Researcher: The target is an HPt domain-containing protein from Bosea sp. Leaf344. Its site is a mostly helical, methionine-rich surface with several acidic residues and an adjoining loop.

Target sequence: MRAPISTSGEAEPGLVQPQLSTDYLNRFGEALMLIEMAPMDPGIVAELQSWSVIGYVEHFQRSQLRCRAAAIAGYEHLPAARRAAFDALCQSMNTLIAEATETLGAQSDDEDLSLSASLAGGQLRALISQATQFINANGTLDPDMFDGLGLQDDIDAMFA

Starting binder sequence: SRRERIRKALKKIYRIIERIVRVLVRRRKELDDPAGDPEYKSAKRFAVLFSKIFAKLVEKYFGQ

Co-folded model of the target and the binder:
Amino acid sequence: MRAPISTSGEAEPGLVQPQLSTDYLNRFGEALMLIEMAPMDPGIVAELQSWSVIGYVEHFQRSQLRCRAAAIAGYEHLPAARRAAFDALCQSMNTLIAEATETLGAQSDDEDLSLSASLAGGQLRALISQATQFINANGTLDPDMFDGLGLQDDIDAMFA
Amino acid sequence: SRRERIRKALKKIYRIIERIVRVLVRRRKELDDPAGDPEYKSAKRFAVLFSKIFAKLVEKYFGQ
Repeated sequence: MRAPISTSGEAEPGLVQPQLSTDYLNRFGEALMLIEMAPMDPGIVAELQSWSVIGYVEHFQRSQLRCRAAAIAGYEHLPAARRAAFDALCQSMNTLIAEATETLGAQSDDEDLSLSASLAGGQLRALISQATQFINANGTLDPDMFDGLGLQDDIDAMFA
Repeated sequence: SRRERIRKALKKIYRIIERIVRVLVRRRKELDDPAGDPEYKSAKRFAVLFSKIFAKLVEKYFGQ
């Protein structure tokens, strides 16, 4: 049979490694903005309730970014373990946003709303920072090391 | 105080709007069709929405 041999090995010298695009993280940044705005206008929770989970590939398929094909190819060519780690991190953010949306939607007291939004926003900010670091390391970071990095400091400084 | 809380909220909203505008300017350069880009459209909508919230808080702050 003359089918081409699949190459699953490491890249040859000089080949560009698969890379993820941080543009996908803008979806999580959108949710963060909505969470942070909820104490200032509780009607914002309706916008957060409309925020939906969209996967990495779908994000770029819908996009008009010129780099969209390259971003999809980078994801599809990641080693399976690295892709699974990235997907798990994104799922953690999706779960957090869903939980925050439910919590904020259940609050009727302005002080409780403000506290819940502050806590959820801090957690999401830390996860976005972890995802950014993961992408900048070309998907090579060990997920266990994320838990050990002291995640809150850098993102708080950016948004202080 | 109530006035101090409003002032802190105004500063926070302003920074969010500023970031959205920066994203819009940079992203537009990278798009084949900005009008068809979901994230560009969403960012524009939120810039308008947050600007309205900002304006309401400004009125509360200076209307005291």

Modeller: This 64-residue minibinder lays two helices against target Met33, Leu34, Met37, Met40 and Ile44, while its connecting loop meets target Ser63 through Arg66. All structures and binding changes here are computed predictions, not laboratory measurements.

Researcher: What happens with Arg27 to Ser, Asp37 to His, Arg45 to Lys and Phe50 to Tyr together?

Modeller: The calculation strongly disfavors this variant and cannot place it reliably. Originally, binder Arg27 and Arg45 pair with target Asp23 and Glu47, binder Asp37 hydrogen-bonds to the target loop, and binder Phe50 sits in the hydrophobic patch. A hydroxyl may suit that patch poorly, but the mutations' effects cannot be separated.

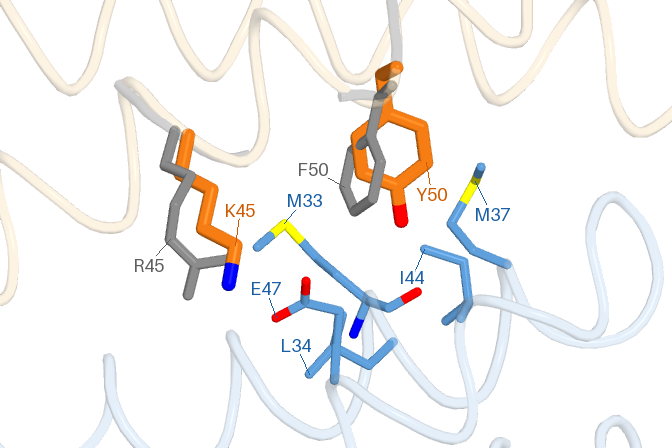
Phe50 to Tyr and Arg45 to Lys on the earlier pose, with old side chains gray, new ones orange, and target Met33, Leu34, Met37, Ile44 and Glu47 blue. Throughout, dashed lines are the polar contacts of just the one model drawn; the text goes by what most predictions agree on, which may be fewer bonds.

Researcher: And Phe46 to Leu, in the second helix?

Modeller: Predicted affinity rises, and this becomes the working design. Phenylalanine touches target Glu30, Leu34 and Glu47; leucine keeps only the first. Binder Arg19 gains a salt bridge to target Glu36 and packing against target Met33, though some loop contacts go. The smaller side chain may let the first helix settle closer.

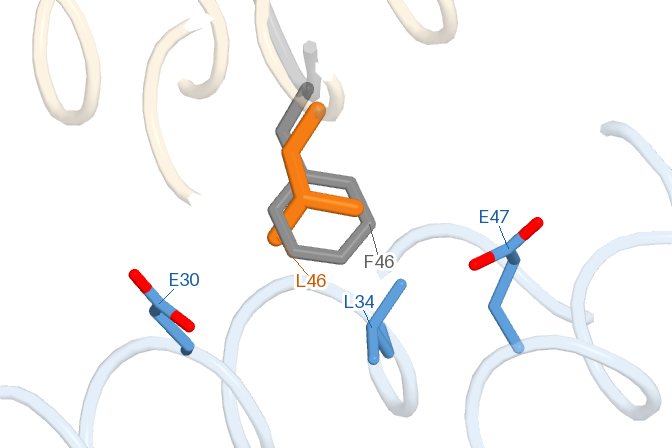
Phe46 to Leu beside target Glu30, Leu34 and Glu47.

Researcher: What about Arg5 to Lys, early in the first helix?

Modeller: Predicted affinity is essentially unchanged, so Arg5 stays. Neither side chain makes lasting contact with the target.

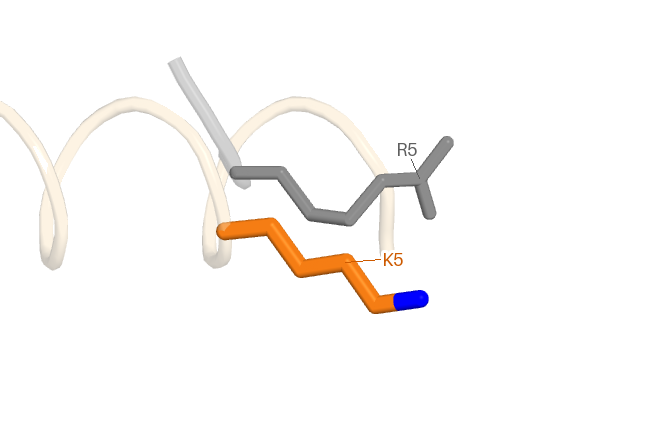
Arg5 to Lys, with no target residue nearby.

Researcher: Suppose that helix takes Ile16 to Phe, Arg22 to Gln, Arg26 to Asp and Arg27 to Tyr.

Modeller: That comes out far behind in the prediction. Binder Phe16 keeps isoleucine's partners, but the pose shifts and salt bridges to target Asp23 and Glu36 disappear. Removing three positive charges near an acidic surface could contribute, as could the added bulk.

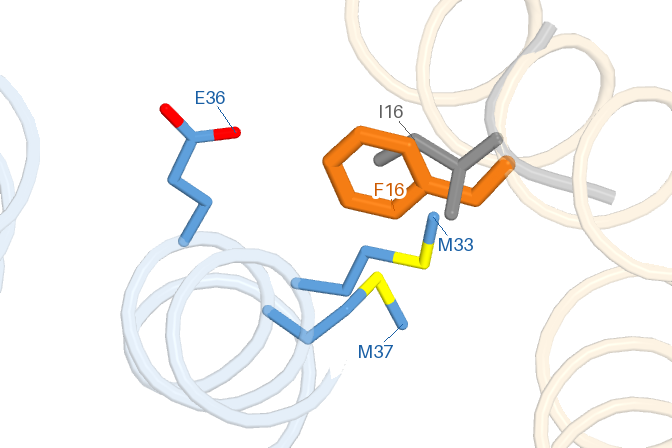
Ile16 to Phe beside target Met33, Glu36 and Met37.

Researcher: How does Ser42 to Glu fare, in the second helix?

Modeller: It comes out level in the prediction and is not kept. Serine only grazes target Glu30, whereas glutamate brings a like charge close, and binder Phe50 loses target Ile44. The contacts don't explain why this is tolerated.

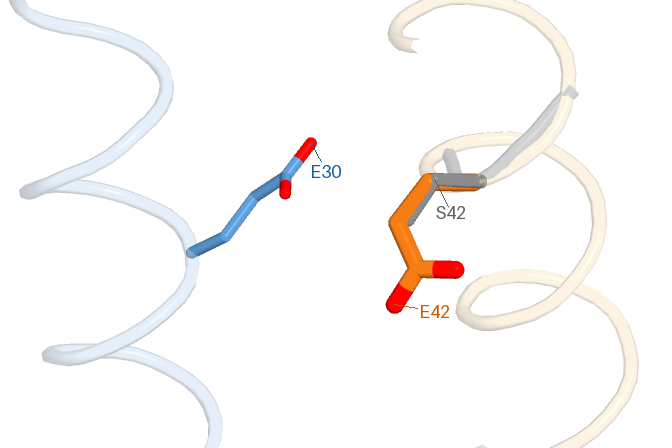
Ser42 to Glu beside target Glu30.

Researcher: And Arg45 to Lys alone, one turn along?

Modeller: Predicted affinity falls. Lysine preserves the salt bridge to target Glu47, but the binder shifts, gaining loop contacts while its first helix loses some packing against target Met33, Glu36 and Met40. Arginine's longer reach may support a better placement.

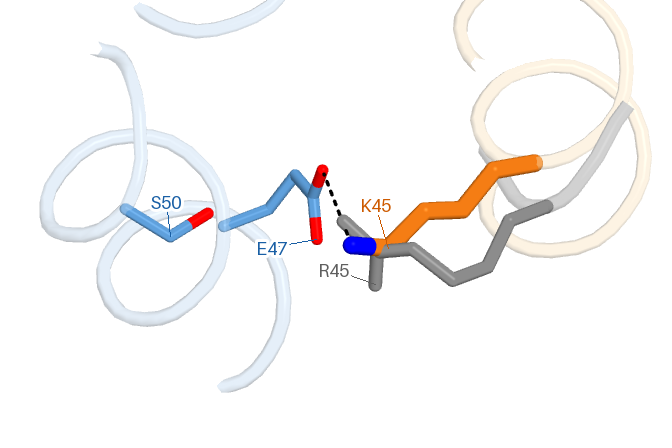
Arg45 to Lys beside target Glu47 and Ser50.

Researcher: What of Arg26 to Lys, in the first helix?

Modeller: The calculation has no real preference, so arginine remains. It merely brushes target Met158, and lysine finds no steady partner, so there seems little to lose.

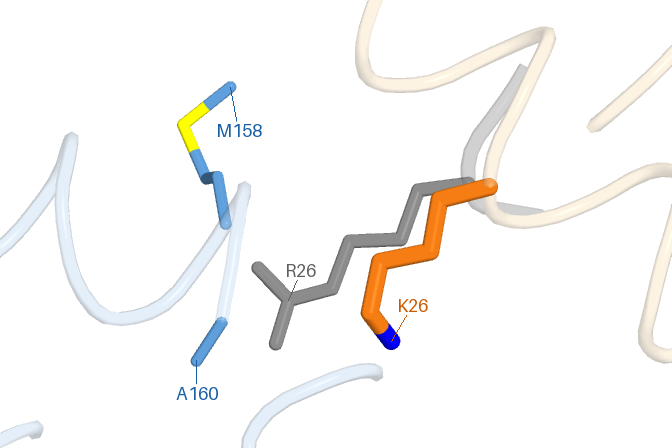
Arg26 to Lys near target Met158 and Ala160.

Researcher: What does Asp37 to Thr do in the binder's loop?

Modeller: Predicted affinity falls sharply. Threonine still touches target Gln64 but loses aspartate's hydrogen bond to its backbone, and the pose moves. That bond probably helps align the two loops.

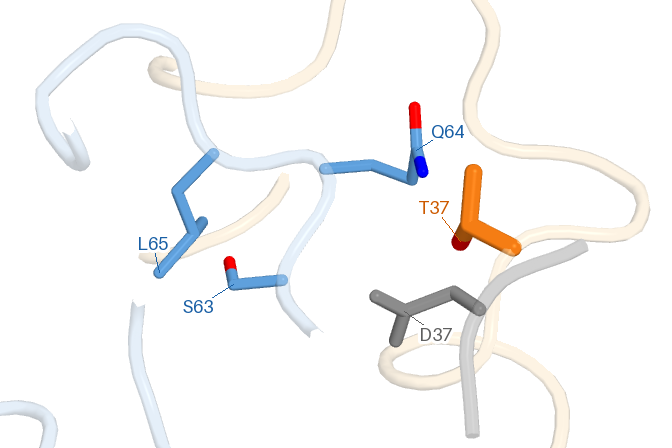
Asp37 to Thr beside target Ser63, Gln64 and Leu65.

Researcher: And Val23 to Ile, in the first helix?

Modeller: The prediction is about even, and valine stays. Contact with target Phe159 gives way to contact with target Asn26, apparently a fair trade.

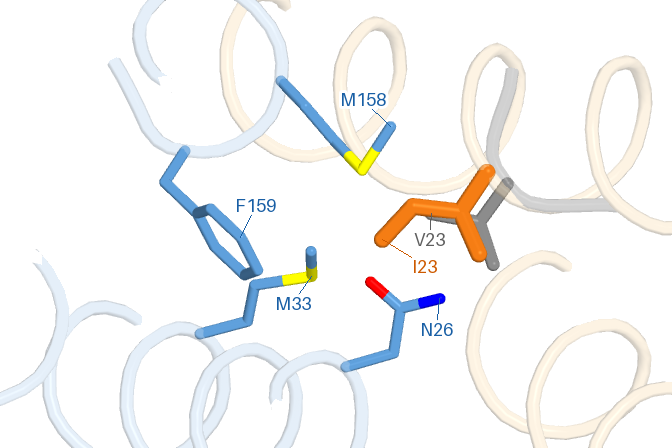
Val23 to Ile near target Asn26, Met33, Met158 and Phe159.

Researcher: Consider Arg26 to Glu, Arg27 to Tyr, Glu39 to Ala and Arg45 to Glu, across both helices.

Modeller: This variant is heavily disfavored by the calculation, with no dependable pose. In the working design, binder Arg27, Glu39 and Arg45 form salt bridges with target Asp23, Arg27 and Glu47, respectively. Removing those pairings and facing target Glu47 with another acid are plausible causes, though neither is isolated.

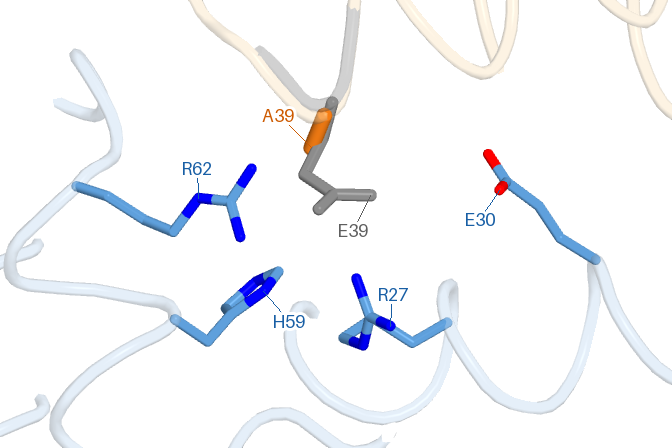
Glu39 to Ala on the earlier pose, near target Arg27, Glu30, His59 and Arg62.

Researcher: How about Lys29 to Gln, near the first helix's end?

Modeller: Predicted affinity holds steady, and the mutation is set aside. Both residues hydrogen-bond to target Arg66 through their backbone, which presumably makes the side chain less important.

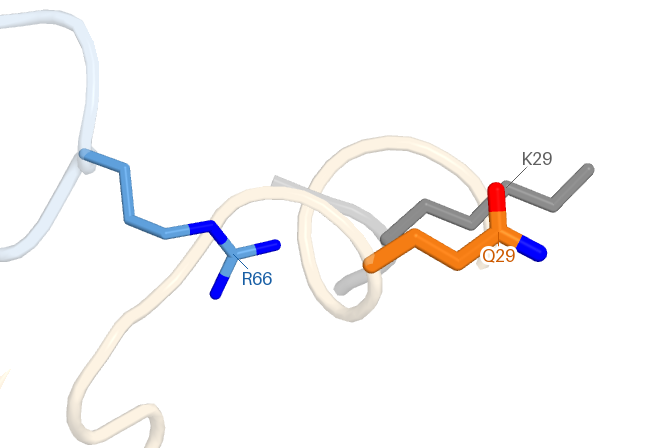
Lys29 to Gln beside target Arg66.

Researcher: Consider Ile20 to Leu, Arg27 to Leu, Glu39 to Gly and Ile53 to Val, across both helices.

Modeller: This comes out ahead in the prediction and becomes the working design. Binder Leu20 keeps target Met33, and binder Val53 keeps target Asp41 and Ile44 while losing Met37. The salt bridges from binder positions 27 and 39 vanish, but so does the latter's like-charge encounter with target Glu30. In the shifted pose, that glutamate hydrogen-bonds to the backbone of binder Ala43, and binder Asp37 bonds to target Ser63. Relieved repulsion may help, but no single mutation can take the credit.

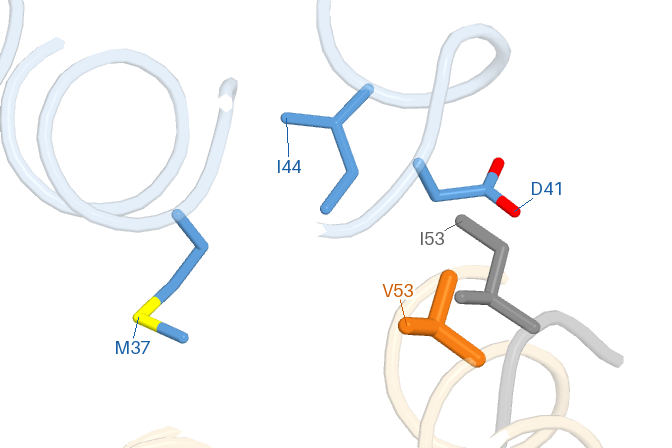
Ile53 to Val beside target Met37, Asp41 and Ile44.

Researcher: What follows from Lys12 to Arg, Arg15 to Val, Glu30 to Ala and Arg45 to Lys in the binder's helices?

Modeller: Predicted affinity falls steeply, and the placement becomes uncertain. Beforehand, binder Lys12 rests on target Met37, binder Arg15 engages target Ala157 and Met158, and binder Glu30 pairs backbones with target Arg66. Lysine at binder position 45 is disfavored alone in an earlier design, so it may contribute here too.

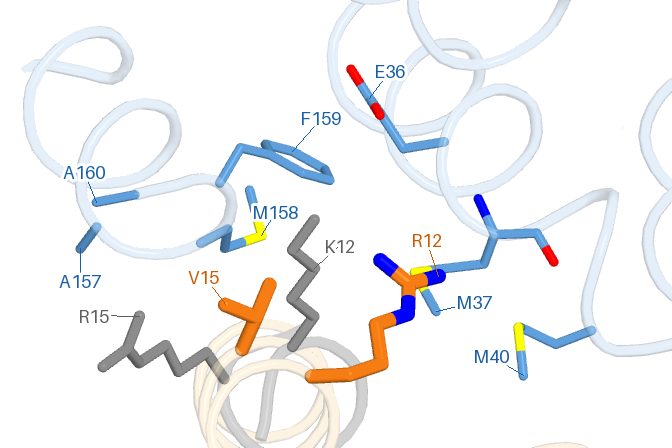
Lys12 to Arg and Arg15 to Val on the earlier pose, near target Met37, Met40, Ala157 and Met158.

Researcher: And Ala43 to Asn, in the second helix?

Modeller: It lands far behind in the prediction, without a trustworthy pose. Alanine's backbone hydrogen-bonds to target Glu30, and a larger side chain may obstruct so close an approach.

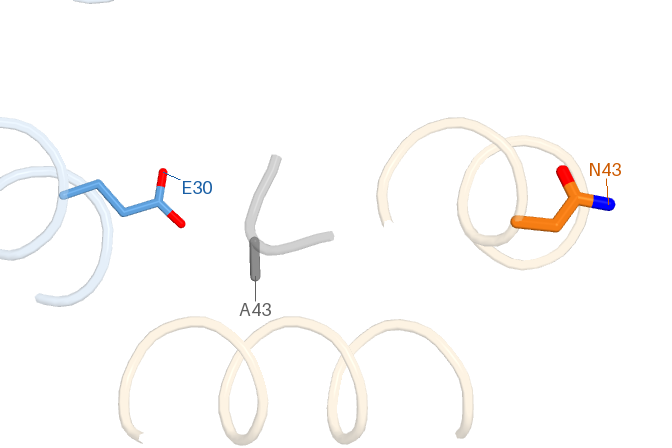
Ala43 to Asn on the earlier pose, beside target Glu30.

Researcher: What about Arg19 to Glu, Arg26 to Tyr, Asp32 to Glu and Ala43 to Pro?

Modeller: The calculation strongly disfavors the set and finds no convincing arrangement. Binder Arg19 otherwise pairs with target Asp154, and binder loop residue Asp32 with target Arg66, while binder Arg26 just skims target Asn26. Charge reversal could hurt, and proline lacks the backbone hydrogen for bonding to target Glu30, but their shares are unknown.

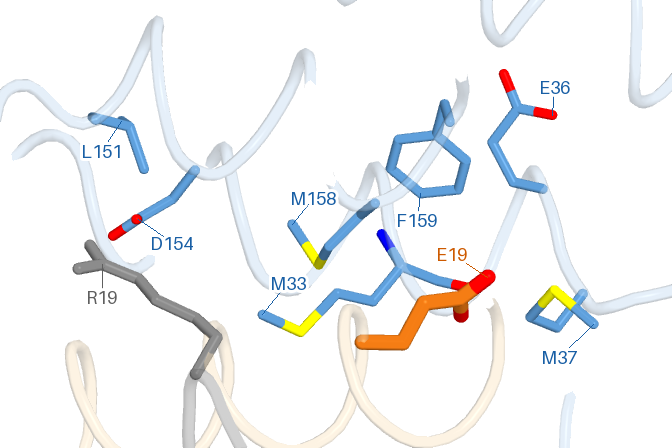
Arg19 to Glu on the earlier pose, near target Met33, Glu36, Asp154 and Met158.

Researcher: How does Leu20 to Pro fare, in the first helix?

Modeller: Predicted affinity falls a long way. Proline still touches target Met33, but the binder moves: its Ala9, Lys12 and Ile16 lose target Met40, Met37 and Met33, respectively. Proline probably distorts the helix carrying them.

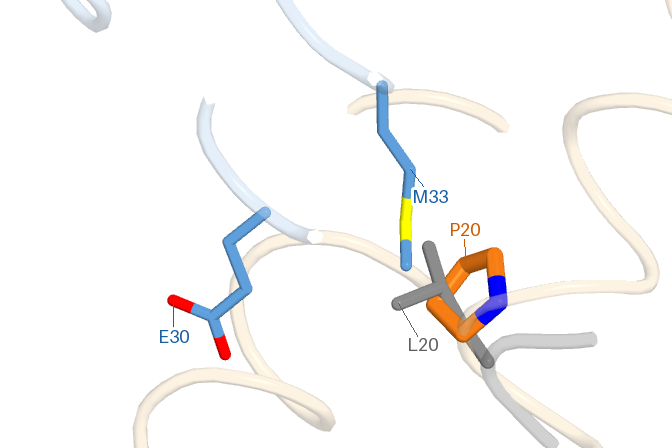
Leu20 to Pro beside target Glu30 and Met33.

Researcher: And its neighbor, Arg19 to Val?

Modeller: The two come out roughly level in the prediction, so arginine stays. Valine retains target Met33 but gives up the hydrogen bond to target Asn26, the salt bridge to Asp154 and the packing against Met158. Those extra contacts appear dispensable here.

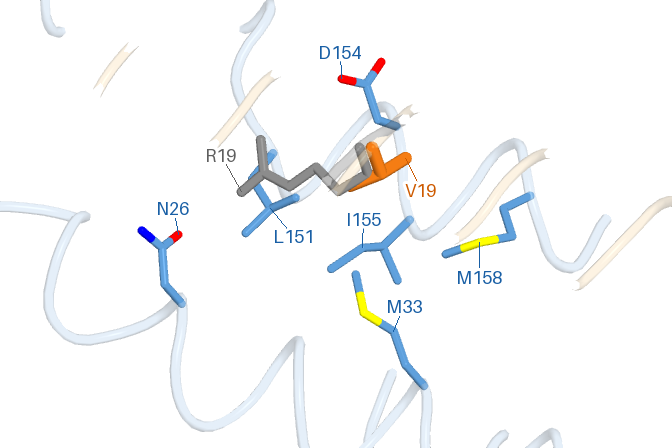
Arg19 to Val near target Asn26, Met33, Asp154 and Met158.

Researcher: Which design is best overall?

Modeller: The one combining Phe46 to Leu with Ile20 to Leu, Arg27 to Leu, Glu39 to Gly and Ile53 to Val. It comes out far ahead of the start in the prediction, with a confidently modelled interface.

Final sequence: SRRERIRKALKKIYRIIERLVRVLVRLRKELDDPAGDPGYKSAKRLAVLFSKVFAKLVEKYFGQ

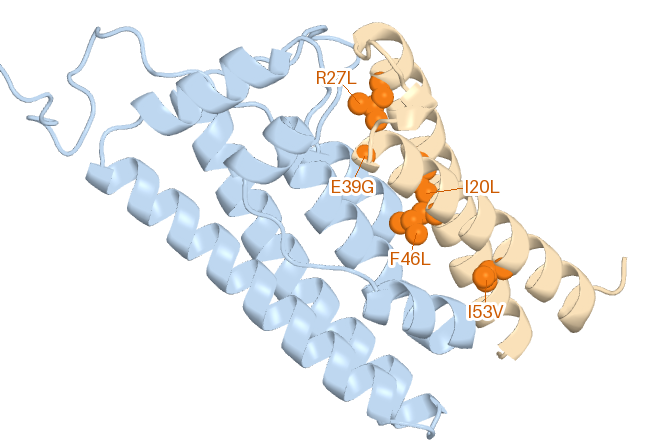
The whole final complex, target pale blue and binder pale orange, with side chains that differ from the start as orange spheres.

Researcher: What does this target want from a binder?

Modeller: The predictions favor two intact helices presenting a hydrophobic face. Binder Ala9, Ile13, Ile16, Leu20, Leu46, Leu49, Phe50, Val53 and Leu57 cover the patch around target Met33, Leu34, Met37, Met40 and Ile44. Bigger is not always better, since leucine is preferred to phenylalanine at binder position 46.

Around that face, they favor particular polar partners: binder Asp37 rather than threonine against target Ser63 and Gln64, and binder Arg45 rather than lysine against target Glu47. Binder residues 29 to 31 hold target Arg66 through their backbones, and a small residue at binder position 43 seems to allow the backbone bond to target Glu30.

Binder positions 5, 19, 23, 26, 29 and 42 each tolerate the single mutation described, so a visible contact need not matter to predicted affinity. The calculation argues against proline within the helices, asparagine at binder position 43 and, less certainly, removing several arginines at once beside this acidic site.